Side-chain swaps in a minibinder against phosphoheptose isomerase

A binder at this site on phosphoheptose isomerase from Pseudoalteromonas atlantica must cover nonpolar side chains that lie among charged groups and exposed backbone. Burying the former is generally favorable, but stripping water from the latter has a cost unless the binder supplies new partners. All structures and outcomes described here are computed predictions, and none has been measured.

Target sequence: MLESVKANFTESIQTMIASLEELPEPIALATQMMVNALINGNKILSCGNGGSAAHAQSFASQMLNRYERERPSLPAIALSTDTSTMTSIANDYSYDEVFSKQVRALGQTGDILLAISPNGASRSVISAMEAALSRDMTIVALTGLDGGEMAGLLGPNDVEIRVPSSRAVRIHEVHLLVIHNLCEGVDDCLFPETSQE

Starting binder, a helical protein of 93 residues: MSLRERLERLLDFILRMIELQAEYFERRHGISDDFSEEDFDEITEDFRAMLEKWRENGIKLPGFDEPLSDEFIEELAKEFKKKLKEYEERRRR

Folding the sequences together gives this model.
Amino acid sequence: MLESVKANFTESIQTMIASLEELPEPIALATQMMVNALINGNKILSCGNGGSAAHAQSFASQMLNRYERERPSLPAIALSTDTSTMTSIANDYSYDEVFSKQVRALGQTGDILLAISPNGASRSVISAMEAALSRDMTIVALTGLDGGEMAGLLGPNDVEIRVPSSRAVRIHEVHLLVIHNLCEGVDDCLFPETSQE
Amino acid sequence: MSLRERLERLLDFILRMIELQAEYFERRHGISDDFSEEDFDEITEDFRAMLEKWRENGIKLPGFDEPLSDEFIEELAKEFKKKLKEYEERRRR
Repeated sequence: MLESVKANFTESIQTMIASLEELPEPIALATQMMVNALINGNKILSCGNGGSAAHAQSFASQMLNRYERERPSLPAIALSTDTSTMTSIANDYSYDEVFSKQVRALGQTGDILLAISPNGASRSVISAMEAALSRDMTIVALTGLDGGEMAGLLGPNDVEIRVPSSRAVRIHEVHLLVIHNLCEGVDDCLFPETSQE
Repeated sequence: MSLRERLERLLDFILRMIELQAEYFERRHGISDDFSEEDFDEITEDFRAMLEKWRENGIKLPGFDEPLSDEFIEELAKEFKKKLKEYEERRRR
């Protein structure tokens, strides 16, 4: 028990070190893309399954409420939260469409889709990305492993943040840190502190 | 894009930033009845600080490729303050 707990901490630290080498530039680019969308009056839609749905909701919550500092609400919607919407689409069509139908209805040109899948292969997330592209949205993709099919969908105006790990649980840990960086960076760009606080 | 379209985008941007920065001020200082001249100056400084941060990070005005020079930021801040005062007068109605 104790040895496996220590091993998990060690693996998490090693994954974070590898992520530090690869991820700061795409995170900074994704932050700039989100700031650009927000200052143009656009919004961010977020989606993922399981633990990635929790991450999508955490991002939306930290935009709508706040990350750390008091500031105005920023427009973000996690697509996994309305059980009536999720269950009706899954029942009447398929689970593959639970996010994409919402993207087609809600997405506008210049909006961002924050698409989250540790292995880059979640069918419902891929379908959401295809819908986002058809709506002239921009994609920030949080992946891992080899990026899966999601990596192949991204164009030159999109960004992939691919965690260098093959274990979903380690990828989830880094994805949460990425989300915190995105929230903090947006706040710092829109509401930089101007005084000695 | 035409000169008219660029100016319209710039005005839309300024009006959006007024709403955002005025709300930011009120959340930090509490809801107030009227903005004083000092309040207008602080909100305008928040806007200027935002643009300076954008310049540091390579963020550009919506629809513009021009860099944010000191002179351009100062011109934007002057127009922002002017429109902010007009905004405050209208929202009191």

Each mutant is made from the best design so far, called the reference, and compared with it. Swaps are always in the binder and carry forward only when their mutant becomes the reference.

The first mutant changes glutamine 21 to histidine, lysine 53 to phenylalanine and isoleucine 59 to valine. Gln21, in helix 1, hydrogen-bonds to the target's Leu190 backbone. Lys53, in helix 2, lies against target Asp188 and Pro192, and loop residue Ile59 meets target Gln32, Val35 and Cys189. The mutant comes out behind in the prediction. Phe53 adds target Cys189, but His21 and Val59 make only faint contact, and binder Leu20 leaves target Pro72 and Phe191. Looser packing may be responsible.

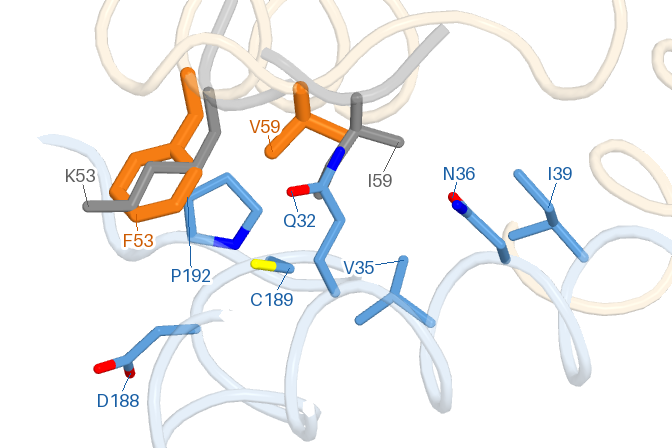
Lysine 53 to phenylalanine and isoleucine 59 to valine, with old side chains gray, new ones orange and target residues, including Gln32, Cys189 and Pro192, blue. Here and below, any dashes link polar atoms that lie close in one sampled model; the description keeps to bonds found in a majority of the models.

Glutamine 21 to serine and isoleucine 59 to valine next accompany glutamate 23 to aspartate, which shortens a helix 1 residue resting on target Pro72. These swaps are expected to reduce affinity greatly. The binder cannot be placed reliably, so no contacts are available to explain the loss.

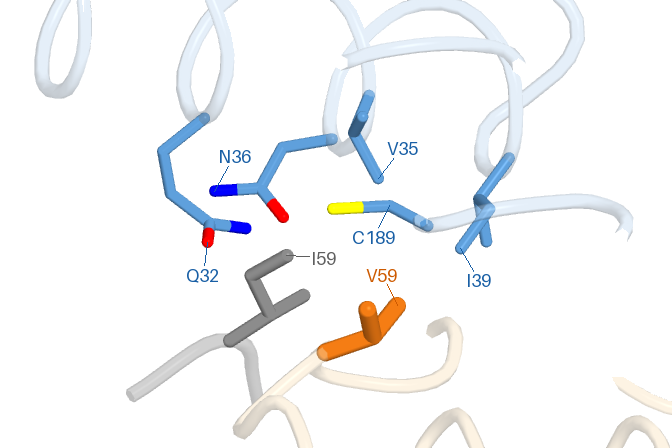
Isoleucine 59 to valine near target Gln32, Val35 and Cys189.

Another mutant combines glutamine 21 to leucine, arginine 27 to tryptophan and isoleucine 59 to valine. Arg27, in helix 1, forms a salt bridge with target Glu70 and touches Arg71 and Pro72 in the same target loop. The prediction puts this mutant far behind, with no dependable binding geometry. Tryptophan cannot form the salt bridge, which may contribute.

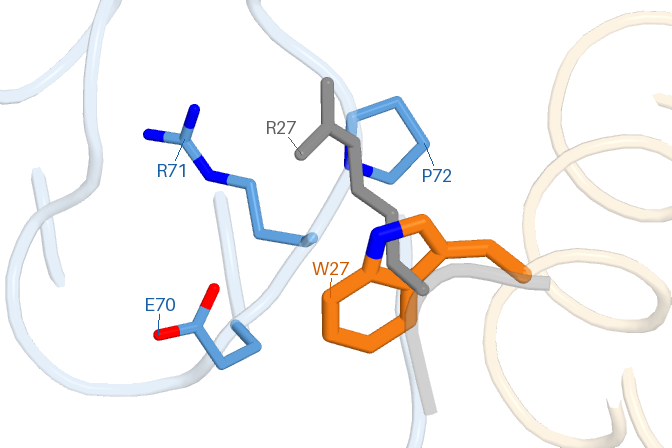
Arginine 27 to tryptophan beside target Glu70, Arg71 and Pro72.

Glutamine 21 to phenylalanine and isoleucine 59 to valine are then joined by serine 69 to aspartate, at a loop position without lasting target contact. Predicted affinity is essentially unchanged, and the reference stays. Phe21 rests on target Phe191 and Val59 on target Gln32, while binder Tyr24 and Arg27 lose some contacts. Thus neither valine at 59 nor loss of the Gln21 hydrogen bond necessarily sets a design back.

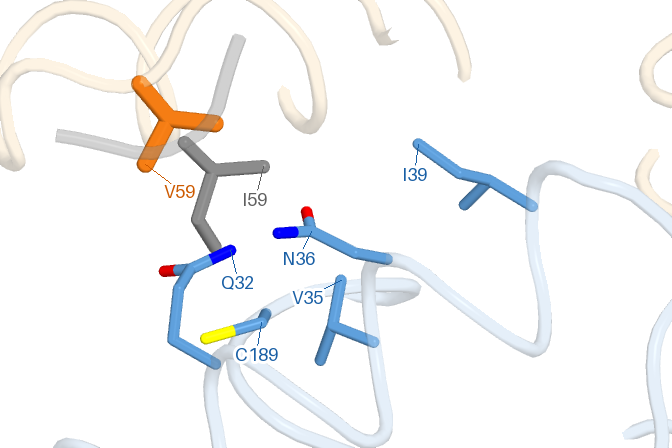
Isoleucine 59 to valine with target Gln32, Val35 and Asn36.

The next swaps are phenylalanine 13 to valine, tryptophan 54 to aspartate and proline 62 to leucine. All three original residues touch target Ile39, Phe13 only lightly. Trp54, in helix 2, also hydrogen-bonds to the target's Cys189 backbone, and loop residue Pro62 meets target Asn40. A large reduction in affinity is expected, and the modelled placement is unreliable. A carboxylate facing nonpolar surface is a plausible cause, although no swap is isolated.

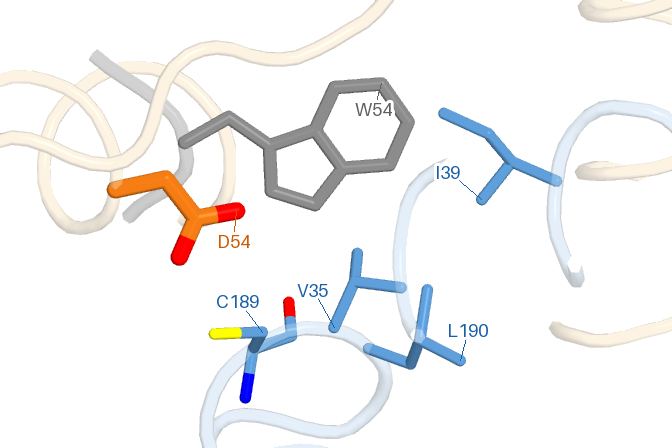
Tryptophan 54 to aspartate among target Val35, Ile39, Cys189 and Leu190.

Methionine 17 to asparagine and methionine 50 to leucine come together with lysine 53 to phenylalanine. Met17 covers target Ile39 from helix 1, and Met50 covers target Leu190 from helix 2. This mutant falls far behind in the prediction and yields no trustworthy complex. Added polarity or altered shape beside these nonpolar residues could be to blame, as could the lost lysine.

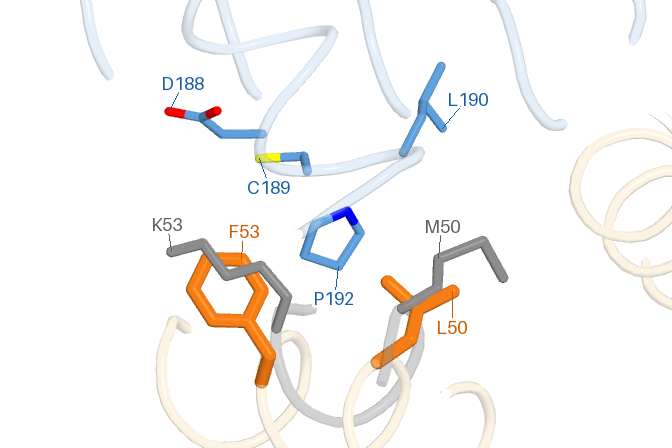
Methionine 50 to leucine and lysine 53 to phenylalanine near target Asp188, Leu190 and Pro192.

A single swap, tryptophan 54 to histidine, shrinks the ring that contacts target Ile39 and bonds to the target's Cys189 backbone. It is expected to enhance affinity, and the mutant becomes the reference. His54 keeps the Ile39 contact without the hydrogen bond. Binder Arg16, Gln21 and Lys53 gain contact with target Gly41, Phe191 and Cys189, respectively, while binder Met17 and Ile59 lose some packing. The smaller ring may let the neighboring helices settle more favorably.

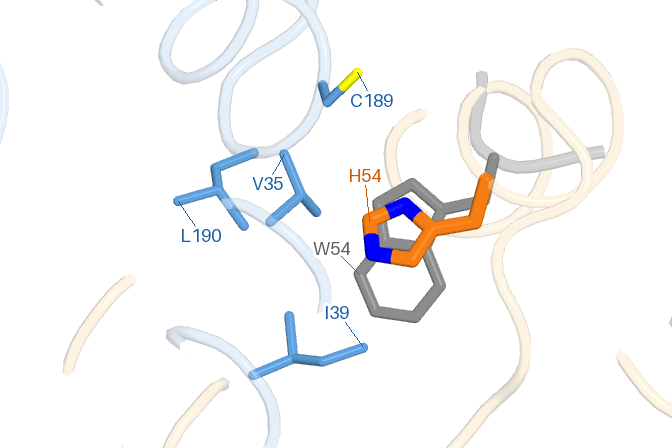
Tryptophan 54 to histidine among target Val35, Ile39, Cys189 and Leu190.

On this background, helix 1 receives leucine 10 to phenylalanine, tyrosine 24 to phenylalanine and arginine 28 to glutamate. Only Tyr24 steadily engages the target, lying against its Arg71, Pro72 and Phe191 and hydrogen-bonding to its Arg69 and the Phe191 backbone. The mutant comes out far behind in the prediction, with its position uncertain. Loss of the hydroxyl may matter, but the other swaps could also disturb the binder's fold or charge balance.

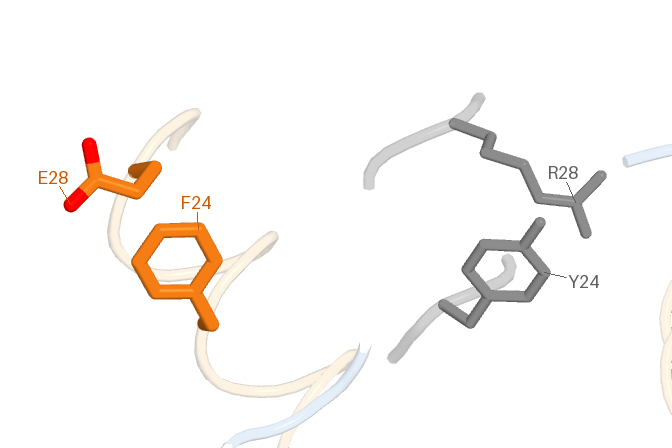
Tyrosine 24 to phenylalanine and arginine 28 to glutamate, with the old binder laid onto the new pose and no target residue near enough to draw.

The following mutant carries arginine 9 to leucine, arginine 27 to phenylalanine and isoleucine 59 to phenylalanine. In the reference, Arg9 of helix 1 hydrogen-bonds to target Asn40, Arg27 pairs with target Glu70, and Ile59 touches target Gln32 and Val35. Together the swaps are expected to reduce affinity sharply. Both new rings lie against the target, but the Arg9 bond and the salt bridge disappear, as does the bond from the binder's Asn57 backbone to target Gln32. Added packing apparently fails to repay these polar losses.

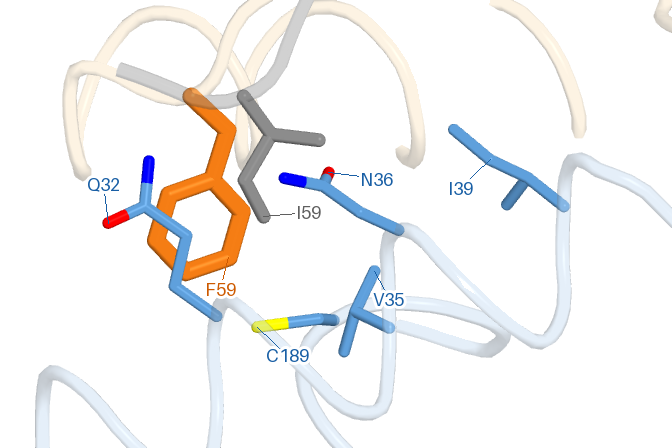
Isoleucine 59 to phenylalanine near target Gln32, Val35 and Cys189.

Arginine 9 to asparagine alone shortens the side chain that reaches target Asn40. The mutant comes out about level in the prediction and is not retained. Asn9 has no persistent target contact, while binder Met17 regains target Ile39. The Arg9 hydrogen bond therefore seems dispensable.

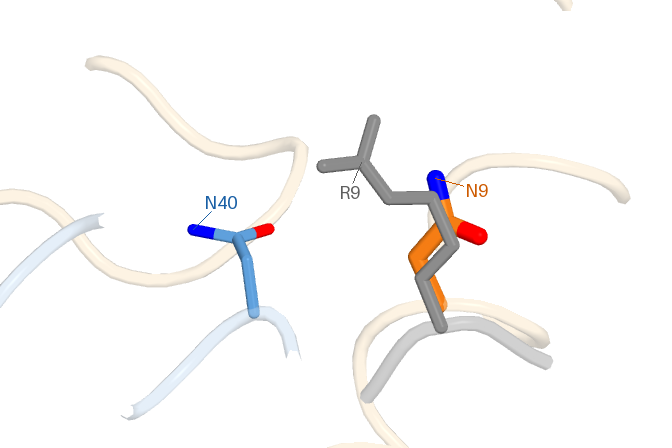
Arginine 9 to asparagine beside target Asn40.

Glutamine 21 to histidine returns, now with isoleucine 31 to proline and aspartate 34 to glutamate. Gln21 bonds to the target's Leu190 backbone and touches its Phe191, whereas the two loop residues make no regular contact. This mutant comes out ahead in the prediction, and all three swaps enter the reference. His21 keeps only the Phe191 packing, and Pro31 and Glu34 stay off the interface. The contacts do not explain the gain, though proline might stiffen the loop.

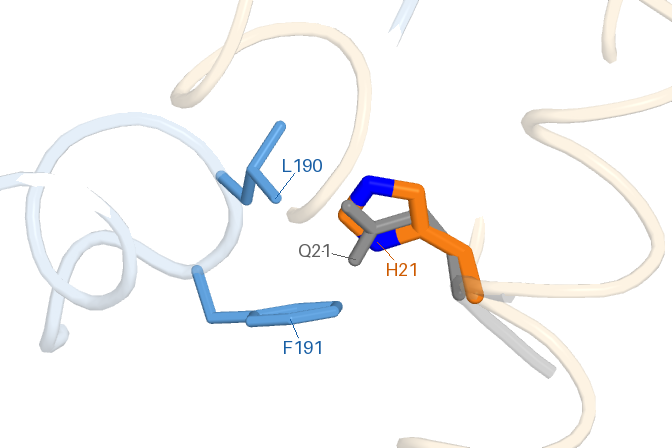
Glutamine 21 to histidine beside target Leu190 and Phe191.

Leucine 10 to glutamine, glutamate 52 to arginine and lysine 82 to arginine alter helices 1, 2 and 3 at positions without sustained target contact. A slight reduction in affinity is expected. The new residues also stay clear of the target, and the small contact shifts elsewhere offer no evident cause.

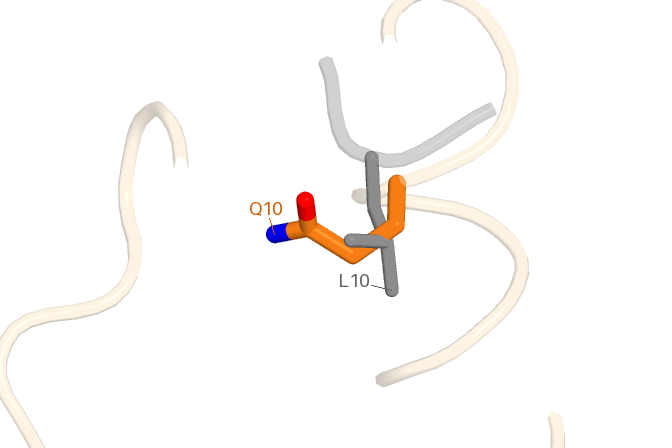
Leucine 10 to glutamine, with no target residue near enough to draw.

Arginine 27 to phenylalanine is next made alone, replacing the residue that pairs with target Glu70 and touches target Arg71. The prediction places it behind the reference. Phe27 lies across target Glu70, Arg71 and Pro72 but cannot form a salt bridge, suggesting that charge pairing is worth more here than broader packing.

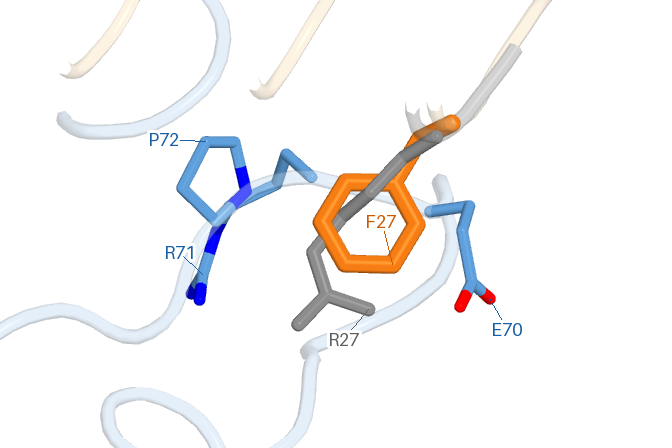
Arginine 27 to phenylalanine beside target Glu70, Arg71 and Pro72.

Another helix 1 mutant contains leucine 20 to valine, histidine 21 to methionine and arginine 27 to lysine. Leu20 sits on target Pro72 and Phe191, His21 shares that phenylalanine, and Arg27 pairs with target Glu70. The combination is expected to reduce affinity. The new residues preserve all these contacts, including the salt bridge, so the reason is unclear. Side-chain shape may count, as may valine's weaker preference for helices.

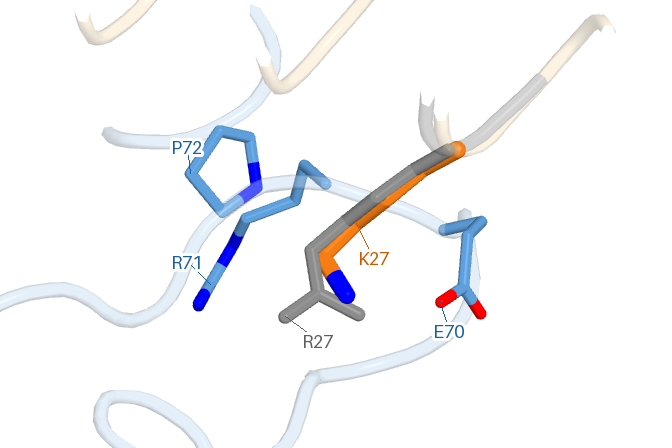
Arginine 27 to lysine beside target Glu70, Arg71 and Pro72.

Arginine 16 to phenylalanine, glutamate 23 to tyrosine and alanine 49 to arginine follow. Arg16, in helix 1, hydrogen-bonds to the target's Ile39 backbone and lies along its Asn40 and Gly41. Glu23 touches target Pro72, and Ala49, in helix 2, grazes target Pro192. The mutant comes out far behind in the prediction. Tyr23 meets target Arg71 and Pro72, and Arg49 bonds to target Thr194, but Phe16 merely brushes target Leu38. Losing the Arg16 interactions plausibly outweighs the additions, although that swap is not tested alone.

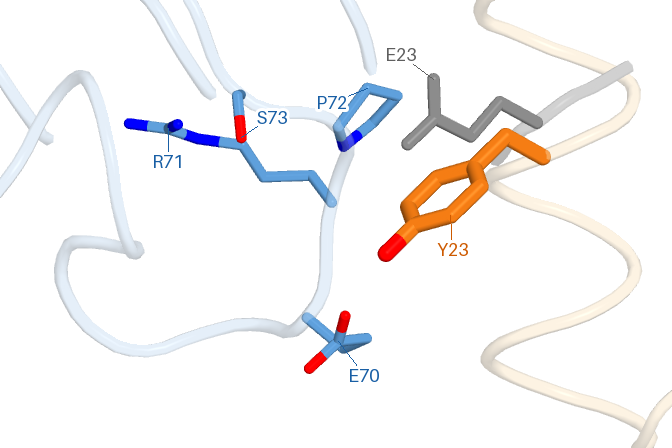
Glutamate 23 to tyrosine near target Glu70, Arg71, Pro72 and Ser73.

Leucine 11 to arginine and glutamate 88 to aspartate, at helical positions without steady target contact, accompany histidine 54 to leucine. In the current reference, His54 only skims target Val35, Ile39, Cys189 and Leu190. These swaps are expected to enhance affinity, and all are kept. Leu54 lightly touches target Val35 and Ile39, binder Ile59 gains target Asn36, and binder Arg9 loses its bond to target Asn40. Leucine may suit these nonpolar surroundings, but the gain cannot be assigned to one swap.

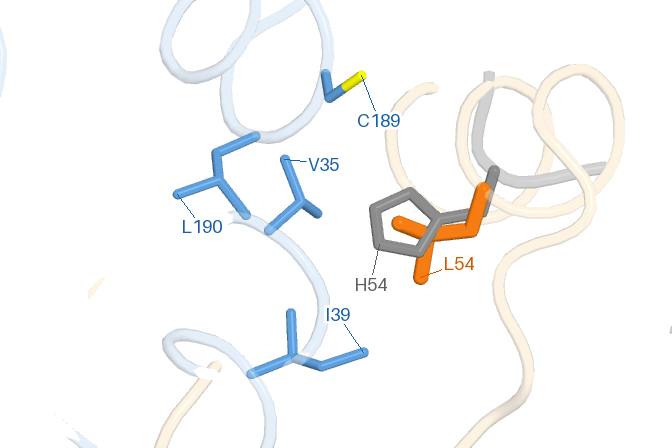
Histidine 54 to leucine among target Val35, Ile39, Cys189 and Leu190.

This mutant is the best design overall and comes out far ahead of the start in the prediction, with a confidently modelled interface. It differs from the starting binder by Arg11, His21, Pro31, Glu34, Leu54 and Asp88.

Final sequence: MSLRERLERLRDFILRMIELHAEYFERRHGPSDEFSEEDFDEITEDFRAMLEKLRENGIKLPGFDEPLSDEFIEELAKEFKKKLKEYDERRRR

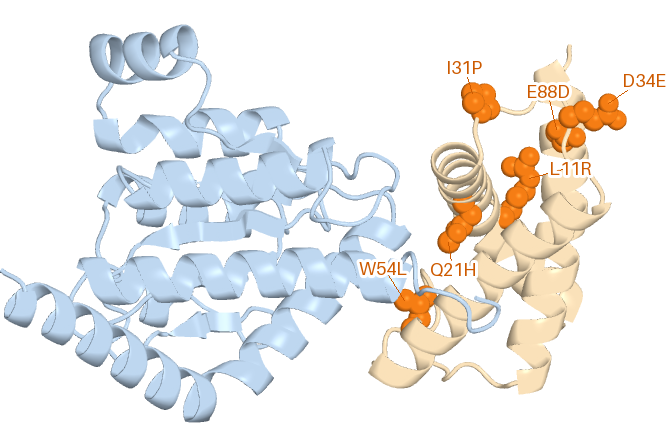
The whole final complex, with the target pale blue, the binder pale orange and side chains that differ from the start as orange spheres.

The predictions favor a binder that covers the target's nonpolar residues while keeping polar partners beside them. Binder Phe13 and Pro62 cover target Ile39, binder Leu20 and Tyr24 cover target Pro72 and Phe191, and binder Met50 covers target Leu190. Binder Lys53 lies on target Cys189 and Pro192, while binder Asn57 and Ile59 engage the target helix around Gln32. A ring such as histidine at binder position 21 is compatible with target Phe191, and position 54 does best with an uncharged side chain smaller than tryptophan.

Among the binder's polar groups, arginine at 27, opposite target Glu70, has the most direct support. Arg16 bonding to the target's Ile39 backbone and Tyr24 bonding to target Arg69 also appear favored, although that evidence comes from combined swaps. The predictions argue against an aromatic residue at 27 and, less certainly, against aspartate at 54 or phenylalanine at 16, 24 or 53.